The target is a WD40/YVTN/BNR-like repeat-containing protein from an unclassified Streptomyces.

Target sequence: MNPAAPDVVLATTQEGIARSTDGGRTFGTDAAPVLAFTSWAGDDGLYGVDPGGTLNRSTDSGKSWKSVSTVPGGRPQALTAVTPQHLLVATQDGVYESKDGGKTFDKRLTVSST

Starting antibody Fv, with VH and VL each numbered sequentially: VH: QVQLQQSDAELVKPGASVKISCKASGYTFTDDLIHWVKQKPEQGLEWIGYIYEERGITKYNEKFKGKATLTADKSSSTAYMQLNSLTSEDSAVYFCKMEFPVYWGQGTTLTVSS VL: DIVMTQSQKFMSTSLGNRVSVTCKASQNDNNVLAWFQQKPGQSPKTLIYSLSRRVSGVPDRFTGSGSGTDFTLTINNVQSEDLAEYFCQQMLNNILTFGGGTKLEIK

Co-folded model of the target and the binder:
Amino acid sequence: MNPAAPDVVLATTQEGIARSTDGGRTFGTDAAPVLAFTSWAGDDGLYGVDPGGTLNRSTDSGKSWKSVSTVPGGRPQALTAVTPQHLLVATQDGVYESKDGGKTFDKRLTVSST
Amino acid sequence: QVQLQQSDAELVKPGASVKISCKASGYTFTDDLIHWVKQKPEQGLEWIGYIYEERGITKYNEKFKGKATLTADKSSSTAYMQLNSLTSEDSAVYFCKMEFPVYWGQGTTLTVSS
Amino acid sequence: DIVMTQSQKFMSTSLGNRVSVTCKASQNDNNVLAWFQQKPGQSPKTLIYSLSRRVSGVPDRFTGSGSGTDFTLTINNVQSEDLAEYFCQQMLNNILTFGGGTKLEIK
Repeated sequence: MNPAAPDVVLATTQEGIARSTDGGRTFGTDAAPVLAFTSWAGDDGLYGVDPGGTLNRSTDSGKSWKSVSTVPGGRPQALTAVTPQHLLVATQDGVYESKDGGKTFDKRLTVSST
Repeated sequence: QVQLQQSDAELVKPGASVKISCKASGYTFTDDLIHWVKQKPEQGLEWIGYIYEERGITKYNEKFKGKATLTADKSSSTAYMQLNSLTSEDSAVYFCKMEFPVYWGQGTTLTVSS
Repeated sequence: DIVMTQSQKFMSTSLGNRVSVTCKASQNDNNVLAWFQQKPGQSPKTLIYSLSRRVSGVPDRFTGSGSGTDFTLTINNVQSEDLAEYFCQQMLNNILTFGGGTKLEIK
């Protein structure tokens, strides 16, 4: 919940991001992309990754979103914004890391076994 | 490997309806968004809409509201697009594709002949 | 509404040359951009996604670049099999917007 807009609540669901404007009493999906996971990166950012690996960012607490990049590696399993520039996405093929705010991702150390 | 297999070409009369299918196989990518795209001969590509088949969430290009209806059958991993009140302007090749940008269906040619 | 413009509808080149296919977005929205190749009678084949990430199996003579509103697919050492139409695609909030296409002819 963003303290500056306490009636605005975001919930991460299996169906994507759900947004409430009545303090969590009702939820809708208007204007939001379909997202599997979200992570707050402080006041400056909210990241969300969709089921196909597309990373999105909001700078207004989920009111509007921009699509940043697409993470390879299959269906995302987790998203962590360590900082606004440092992101980790767990996927079926390993962990992908960005150090540029999600513009590019590199696969981080895994022993790729068959 | 992911495959999107579309139903066969259709030849129909004006005023009819058709239902085009798109079956996803190869693993659990039924959790991705399925987009539908129109391509007329010698013309570009137009986005029709998407369905998130896991939860039945849909979104349409305003141009295609009332023309196209997107549905899905979760148990068979199949997305459907129904086109209503067909005219010659609806003659095109229709593609399904996953939101992860690599996977396209083979296309379904629709011919509306008066 | 976002518009993707490919200002050159036709390009002609010779084997071995370098060619640049351009695409311009009407808005700077930090786009997820892809490039597709379509040969006559076939479905599109994705070459590049997420601006510059090459699909596995696509030759490294295809590169994607750009920023802001201006994007480029560069084909180095053009081969005869590169005869095709090339489209850009932007995605924003799960909405797809396509460029009009550029047909590449090999002399």

Every structure here is modeled, and every verdict on binding is a prediction drawn from the modeled interface, not a measurement.

What happens when the starting design, the first baseline, takes VL V32->L and VL S50->L? Computed binding drops sharply. VL V32 lies against target S67, V68 and S69, while VL S50 hydrogen-bonds to the backbone of target T70. The variant has no reliable bound pose. Leucines may crowd this strand, and they lack serine's hydroxyl, but the two effects cannot be separated.

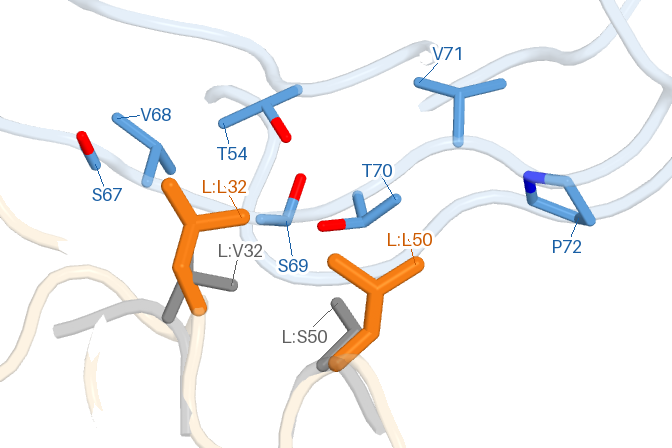
VL V32->L and VL S50->L are overlaid on the baseline pose near target S67 to P72, with old side chains gray, new ones orange and target residues blue. In every panel, a dashed line is a polar contact in that particular model; the discussion ignores those that don't recur across predictions.

How does the design fare with VH F29->L and VL N93->W? It ranks far lower. VH F29 makes no lasting target contact, and VL N93 only grazes target A31, P33, W65 and S67. Tryptophan may be too bulky there, though the variant cannot be placed firmly enough to tell.

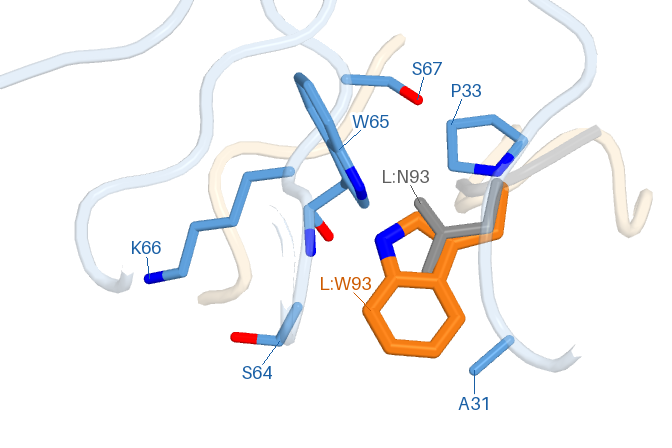
VL N93->W is overlaid on the baseline pose beside target A31, P33, W65 and S67.

What do VH D32->F, VH E54->D and VL M91->L do together? They are predicted to be very harmful. In the baseline, VH D32 hydrogen-bonds to the backbone of target G52, VH E54 brushes target R75, and VL M91 rests on target T54. No dependable complex emerges, so the cause stays open.

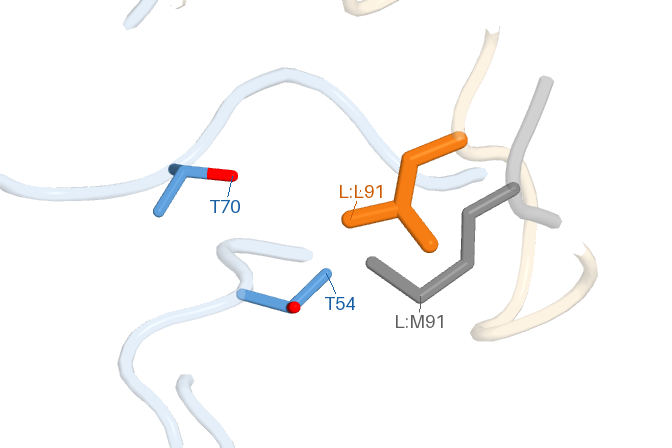
VL M91->L is shown with target T54 and T70.

Where does a step with VH R55->N and VH F100->V land? It ranks far below the baseline. The original side chains lean on target Q14 and T70, respectively. Both replacements are shorter, but without a trustworthy pose there is no telling whether lost reach matters.

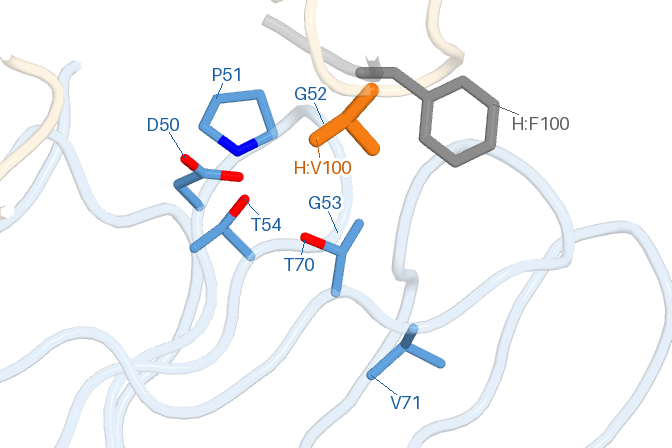
VH F100->V is overlaid on the baseline pose near target G52, G53, T54 and T70.

What comes of VH D31->E with VH Y52->A? The pair is computed to be strongly unfavorable, leaving no settled pose. VH D31 forms a salt bridge with target R75, and VH Y52 covers target V34 and P51. Alanine probably leaves that nonpolar patch exposed, while glutamate keeps the charge but may misplace it.

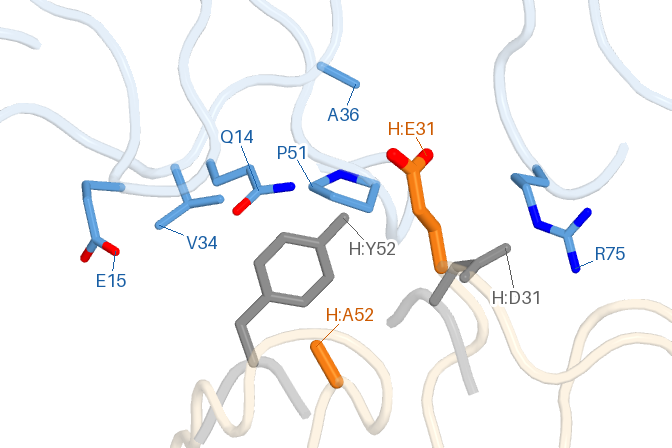
VH D31->E and VH Y52->A appear with target V34, P51 and R75.

How do VH R55->K, VL N31->V and VL R53->G compare with the baseline? They underperform badly in silico. VH K55 only skims target Q14, where arginine packed, and VL V31 stays as marginal as the asparagine. Glycine gives up VL R53's contact with target P72 and its hydrogen bond to the backbone of target F105. The bond from VH D32 to target G52 also goes, and these losses plausibly add up.

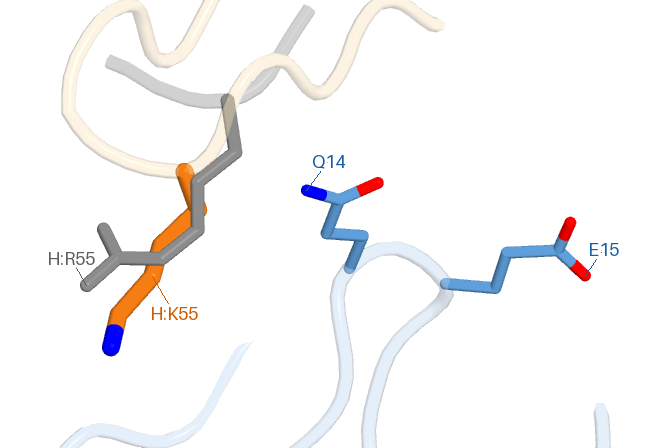
VH R55->K is drawn beside target Q14 and E15.

What is the effect of VH E99->Y plus VL N93->K? Computed binding falls steeply. VH E99 sits near target D50, a like charge, and VL N93 meets the target only lightly. Removing a repulsion sounds useful, but the larger replacements may fit poorly; no credible pose is available to check.

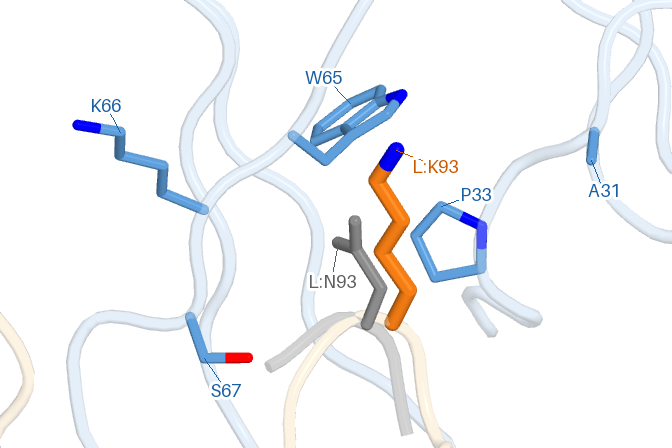
VL N93->K is shown near target P33, W65, K66 and S67.

How does the combination of VH D31->V, VH E99->F and VL N31->I rank? It comes out far lower, with its placement uncertain. All three edits trade polar groups for hydrophobic ones. The acid near target D50 goes, but so does the one that pairs with target R75, which may be costly. VL N31 has only glancing contacts with target S67 and V68 to lose.

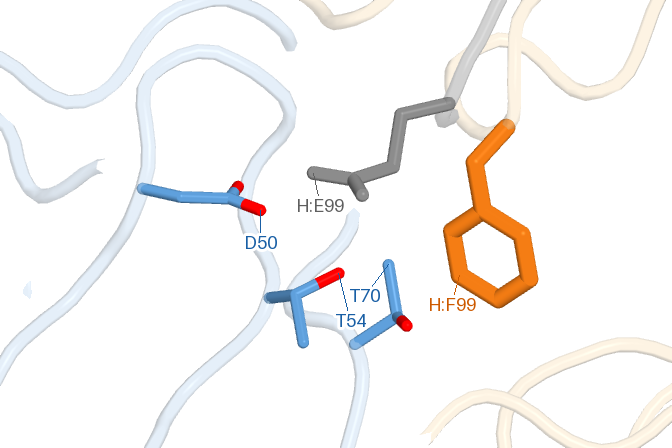
VH E99->F is overlaid on the baseline pose with target D50, T54 and T70.

What follows from VH D32->L and VH L33->I? The step is predicted to be very harmful. Leucine cannot make VH D32's hydrogen bond to target G52, and isoleucine reshapes the side chain that meets target V34 and P51. The variant finds no convincing pose, so neither change can be singled out.

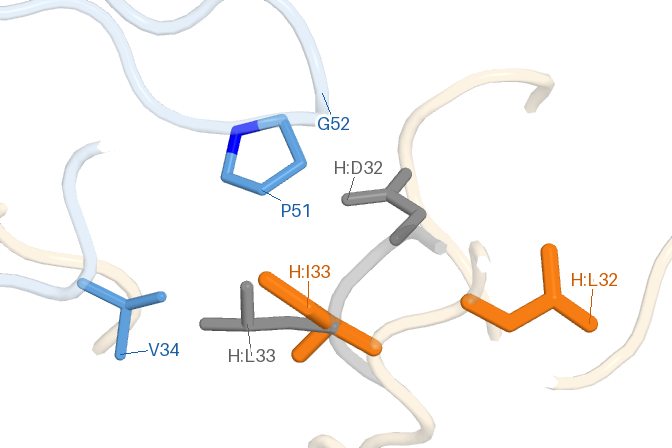
VH D32->L and VH L33->I appear beside target V34, P51 and G52.

Which way do VH Y52->R and VL N30->A move computed binding? It goes down by a wide margin. VL N30 merely skirts target K66, S67 and V68, whereas VH Y52 lies on target V34 and P51. A charged arginine may suit that nonpolar surface poorly, although the new contacts are unresolved.

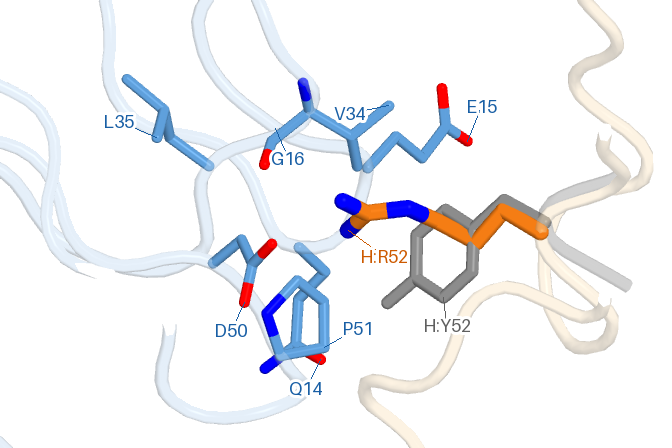
VH Y52->R is overlaid on the baseline pose near target E15, V34, D50 and P51.

What happens with VH F29->L and VL N94->Q? The design ranks higher and becomes the baseline. VL Q94 retains the contact with target P33 and the hydrogen bonds to target D50 and the V34 backbone, and its longer side chain now packs against V34 too. VL N30 settles on target S67, and VL N31 bonds to the backbones of target V68 and K103, while VH L33 loses target V34. VH L29 remains out of contact. Its presence here suggests that tryptophan was the problem in its earlier pairing.

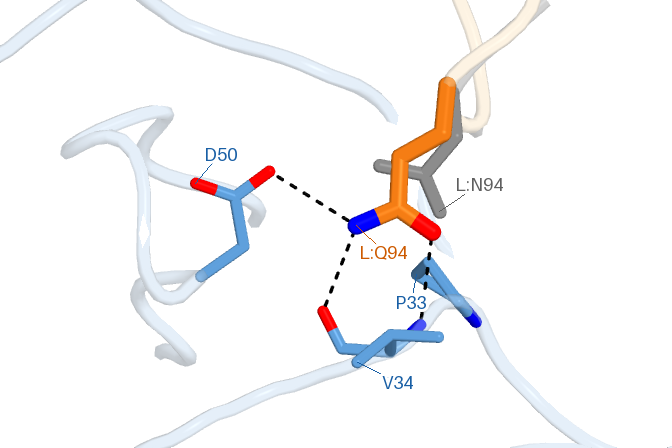
VL N94->Q is shown with target P33, V34 and D50.

How do VH F100->P, VH V102->H and VL L92->E perform? They outperform the baseline in silico, and all three are kept. VH P100 touches target G52 and T70 as phenylalanine did, and VH position 102 still has no stable contact. Where leucine only grazed target K66 and S67, VL E92 packs against both and hydrogen-bonds to the S67 backbone; its charge may also suit the lysine.

Elsewhere, VH D32 swaps its bond to target G52 for a salt bridge with target R75, VH R55 loses a bond to the target L35 backbone, and VH E99 is no longer close to target D50. The gain belongs to the set as a whole.

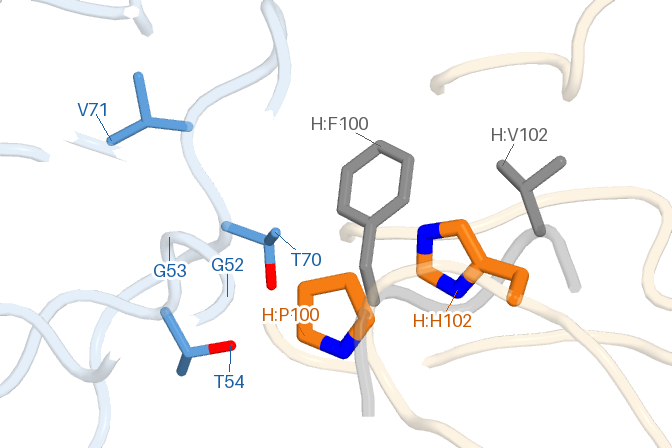
VH F100->P and VH V102->H are drawn with target G52, G53, T54 and T70.

What results from VH E99->D with VH P101->Y? The pair is computed to be unfavorable and is not kept. Neither original residue holds a target contact. VH D99 now brushes target G52, and VH Y101 lies on target G74 and hydrogen-bonds to target Q92. However, VH P100 trades target T70 for G74, and VL N31 loses target S69 and K103. The new contacts apparently do not repay the old.

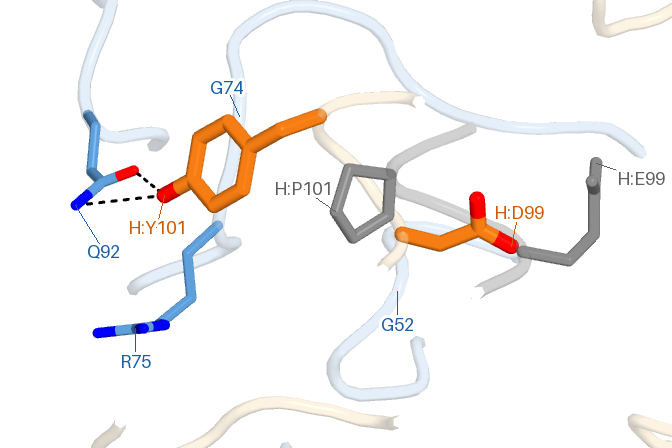
VH E99->D and VH P101->Y appear with target G52, G74, R75 and Q92.

Where do VH R55->T and VL E92->Y leave the design? It ranks far lower, with no well-defined pose. VH R55 hardly reaches target Q14, while VL E92 engages target K66 and S67. Losing the glutamate is a plausible cause, though this step does not isolate it.

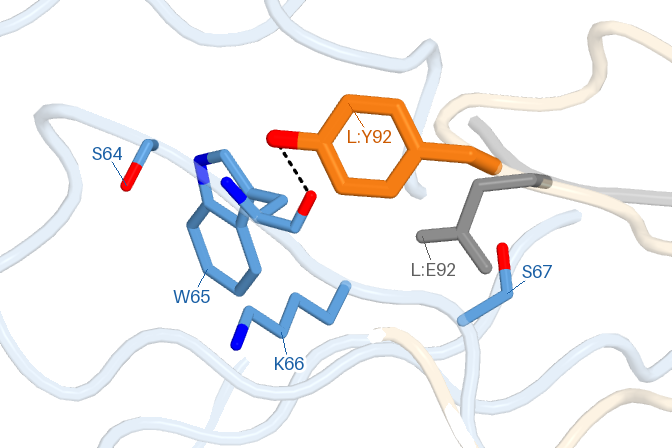
VL E92->Y is shown beside target S64, W65, K66 and S67.

What about VH D32->I together with VH E99->D? Computed binding goes up, and both edits join the baseline. VH I32 gives up the salt bridge with target R75 to pack against target P51, a natural partner for a nonpolar side chain. VH D99, like the glutamate, makes no lasting contact, and VH P100 gains target G53. Phenylalanine and leucine at VH position 32 fared poorly with other partner edits on an earlier baseline, so shape or context may matter more than hydrophobicity alone.

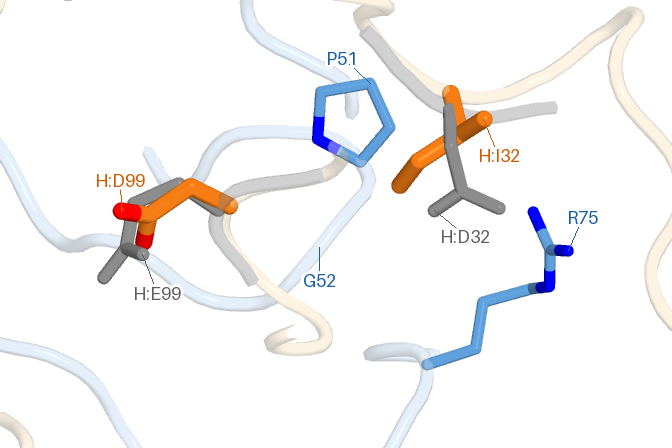
VH D32->I and VH E99->D are drawn with target P51, G52 and R75.

How does the design respond to VL N31->D and VL S50->D? It underperforms heavily in silico. VL D50 keeps serine's contacts, touches target S69 and adds a hydrogen bond to target T70. But VL D31 only rests on target V68, losing target S69 and the bonds to the V68 and K103 backbones. Despite some new packing elsewhere, contacts with target T54, P72 and R75 also go. These losses, perhaps with the cost of partly burying two acids, seem to dominate.

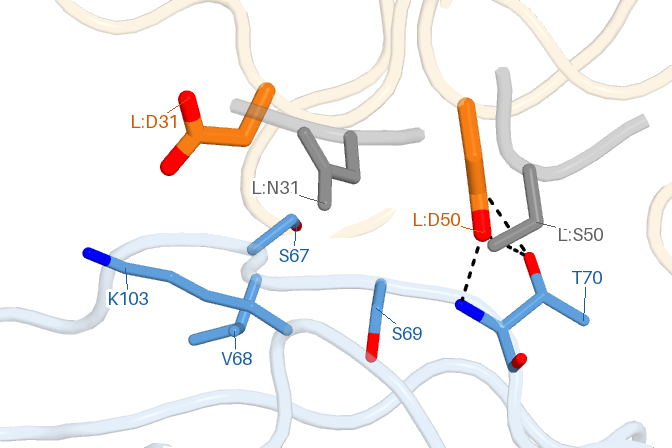
VL N31->D and VL S50->D appear with target V68, S69, T70 and K103.

What do VH R55->H and VL V32->Y bring? They are computed to be strongly unfavorable. VH H55 meets target Q14 more closely than arginine did, but VL Y32 holds only target S69, where valine also reached T54, S67 and V68. The pose shifts: VH Y52 and VH P100 gain contacts, while VH D31, I32 and L33 each lose one. The ring may be too large for valine's niche.

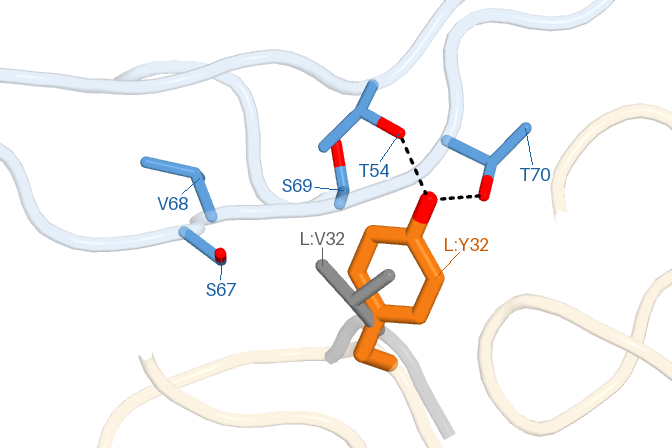
VL V32->Y is shown with target T54 and S67 to T70.

The best design ranks far higher than the start. It carries VH F29->L, D32->I, E99->D, F100->P and V102->H, with VL L92->E and N94->Q.

Final sequence: VH: QVQLQQSDAELVKPGASVKISCKASGYTLTDILIHWVKQKPEQGLEWIGYIYEERGITKYNEKFKGKATLTADKSSSTAYMQLNSLTSEDSAVYFCKMDPPHYWGQGTTLTVSS VL: DIVMTQSQKFMSTSLGNRVSVTCKASQNDNNVLAWFQQKPGQSPKTLIYSLSRRVSGVPDRFTGSGSGTDFTLTINNVQSEDLAEYFCQQMENQILTFGGGTKLEIK

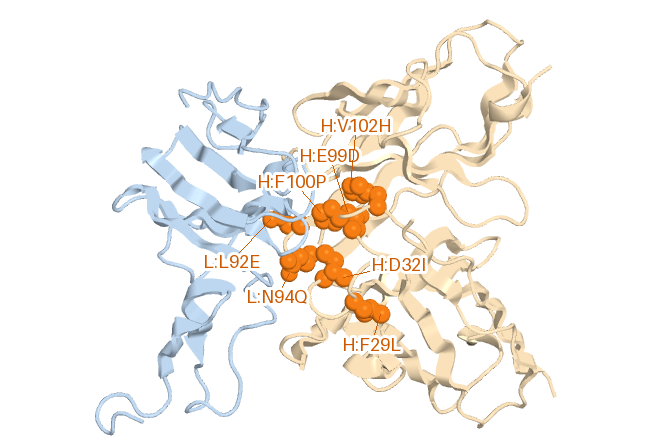
The whole final complex shows the target in pale blue and the binder in pale orange, with side chains that differ from the start as orange spheres.

The predictions favor a binder that covers target V34 and P51 with nonpolar and aromatic side chains, here VH I32, L33, Y50 and Y52, and sets compact VH P100 against target G52, G53 and T70. Along the target strand from K66 to T70, they favor small residues at VL 32 and 50, asparagine at VL 31 and glutamate at VL 92. Polar anchors complete the fit: VL Q94 for target D50 and the V34 backbone, VL R53 for the target F105 backbone, and acidic VH D31 with VH Y27 for target R75.

Because the edits come in groups, the cautions are inferences. The predictions disfavor larger side chains at VL 32, 50 and 93, aromatics at VH 99, removing the ring at VH 52, and new contacts gained at the expense of VL N31's hydrogen bonds to the target backbone.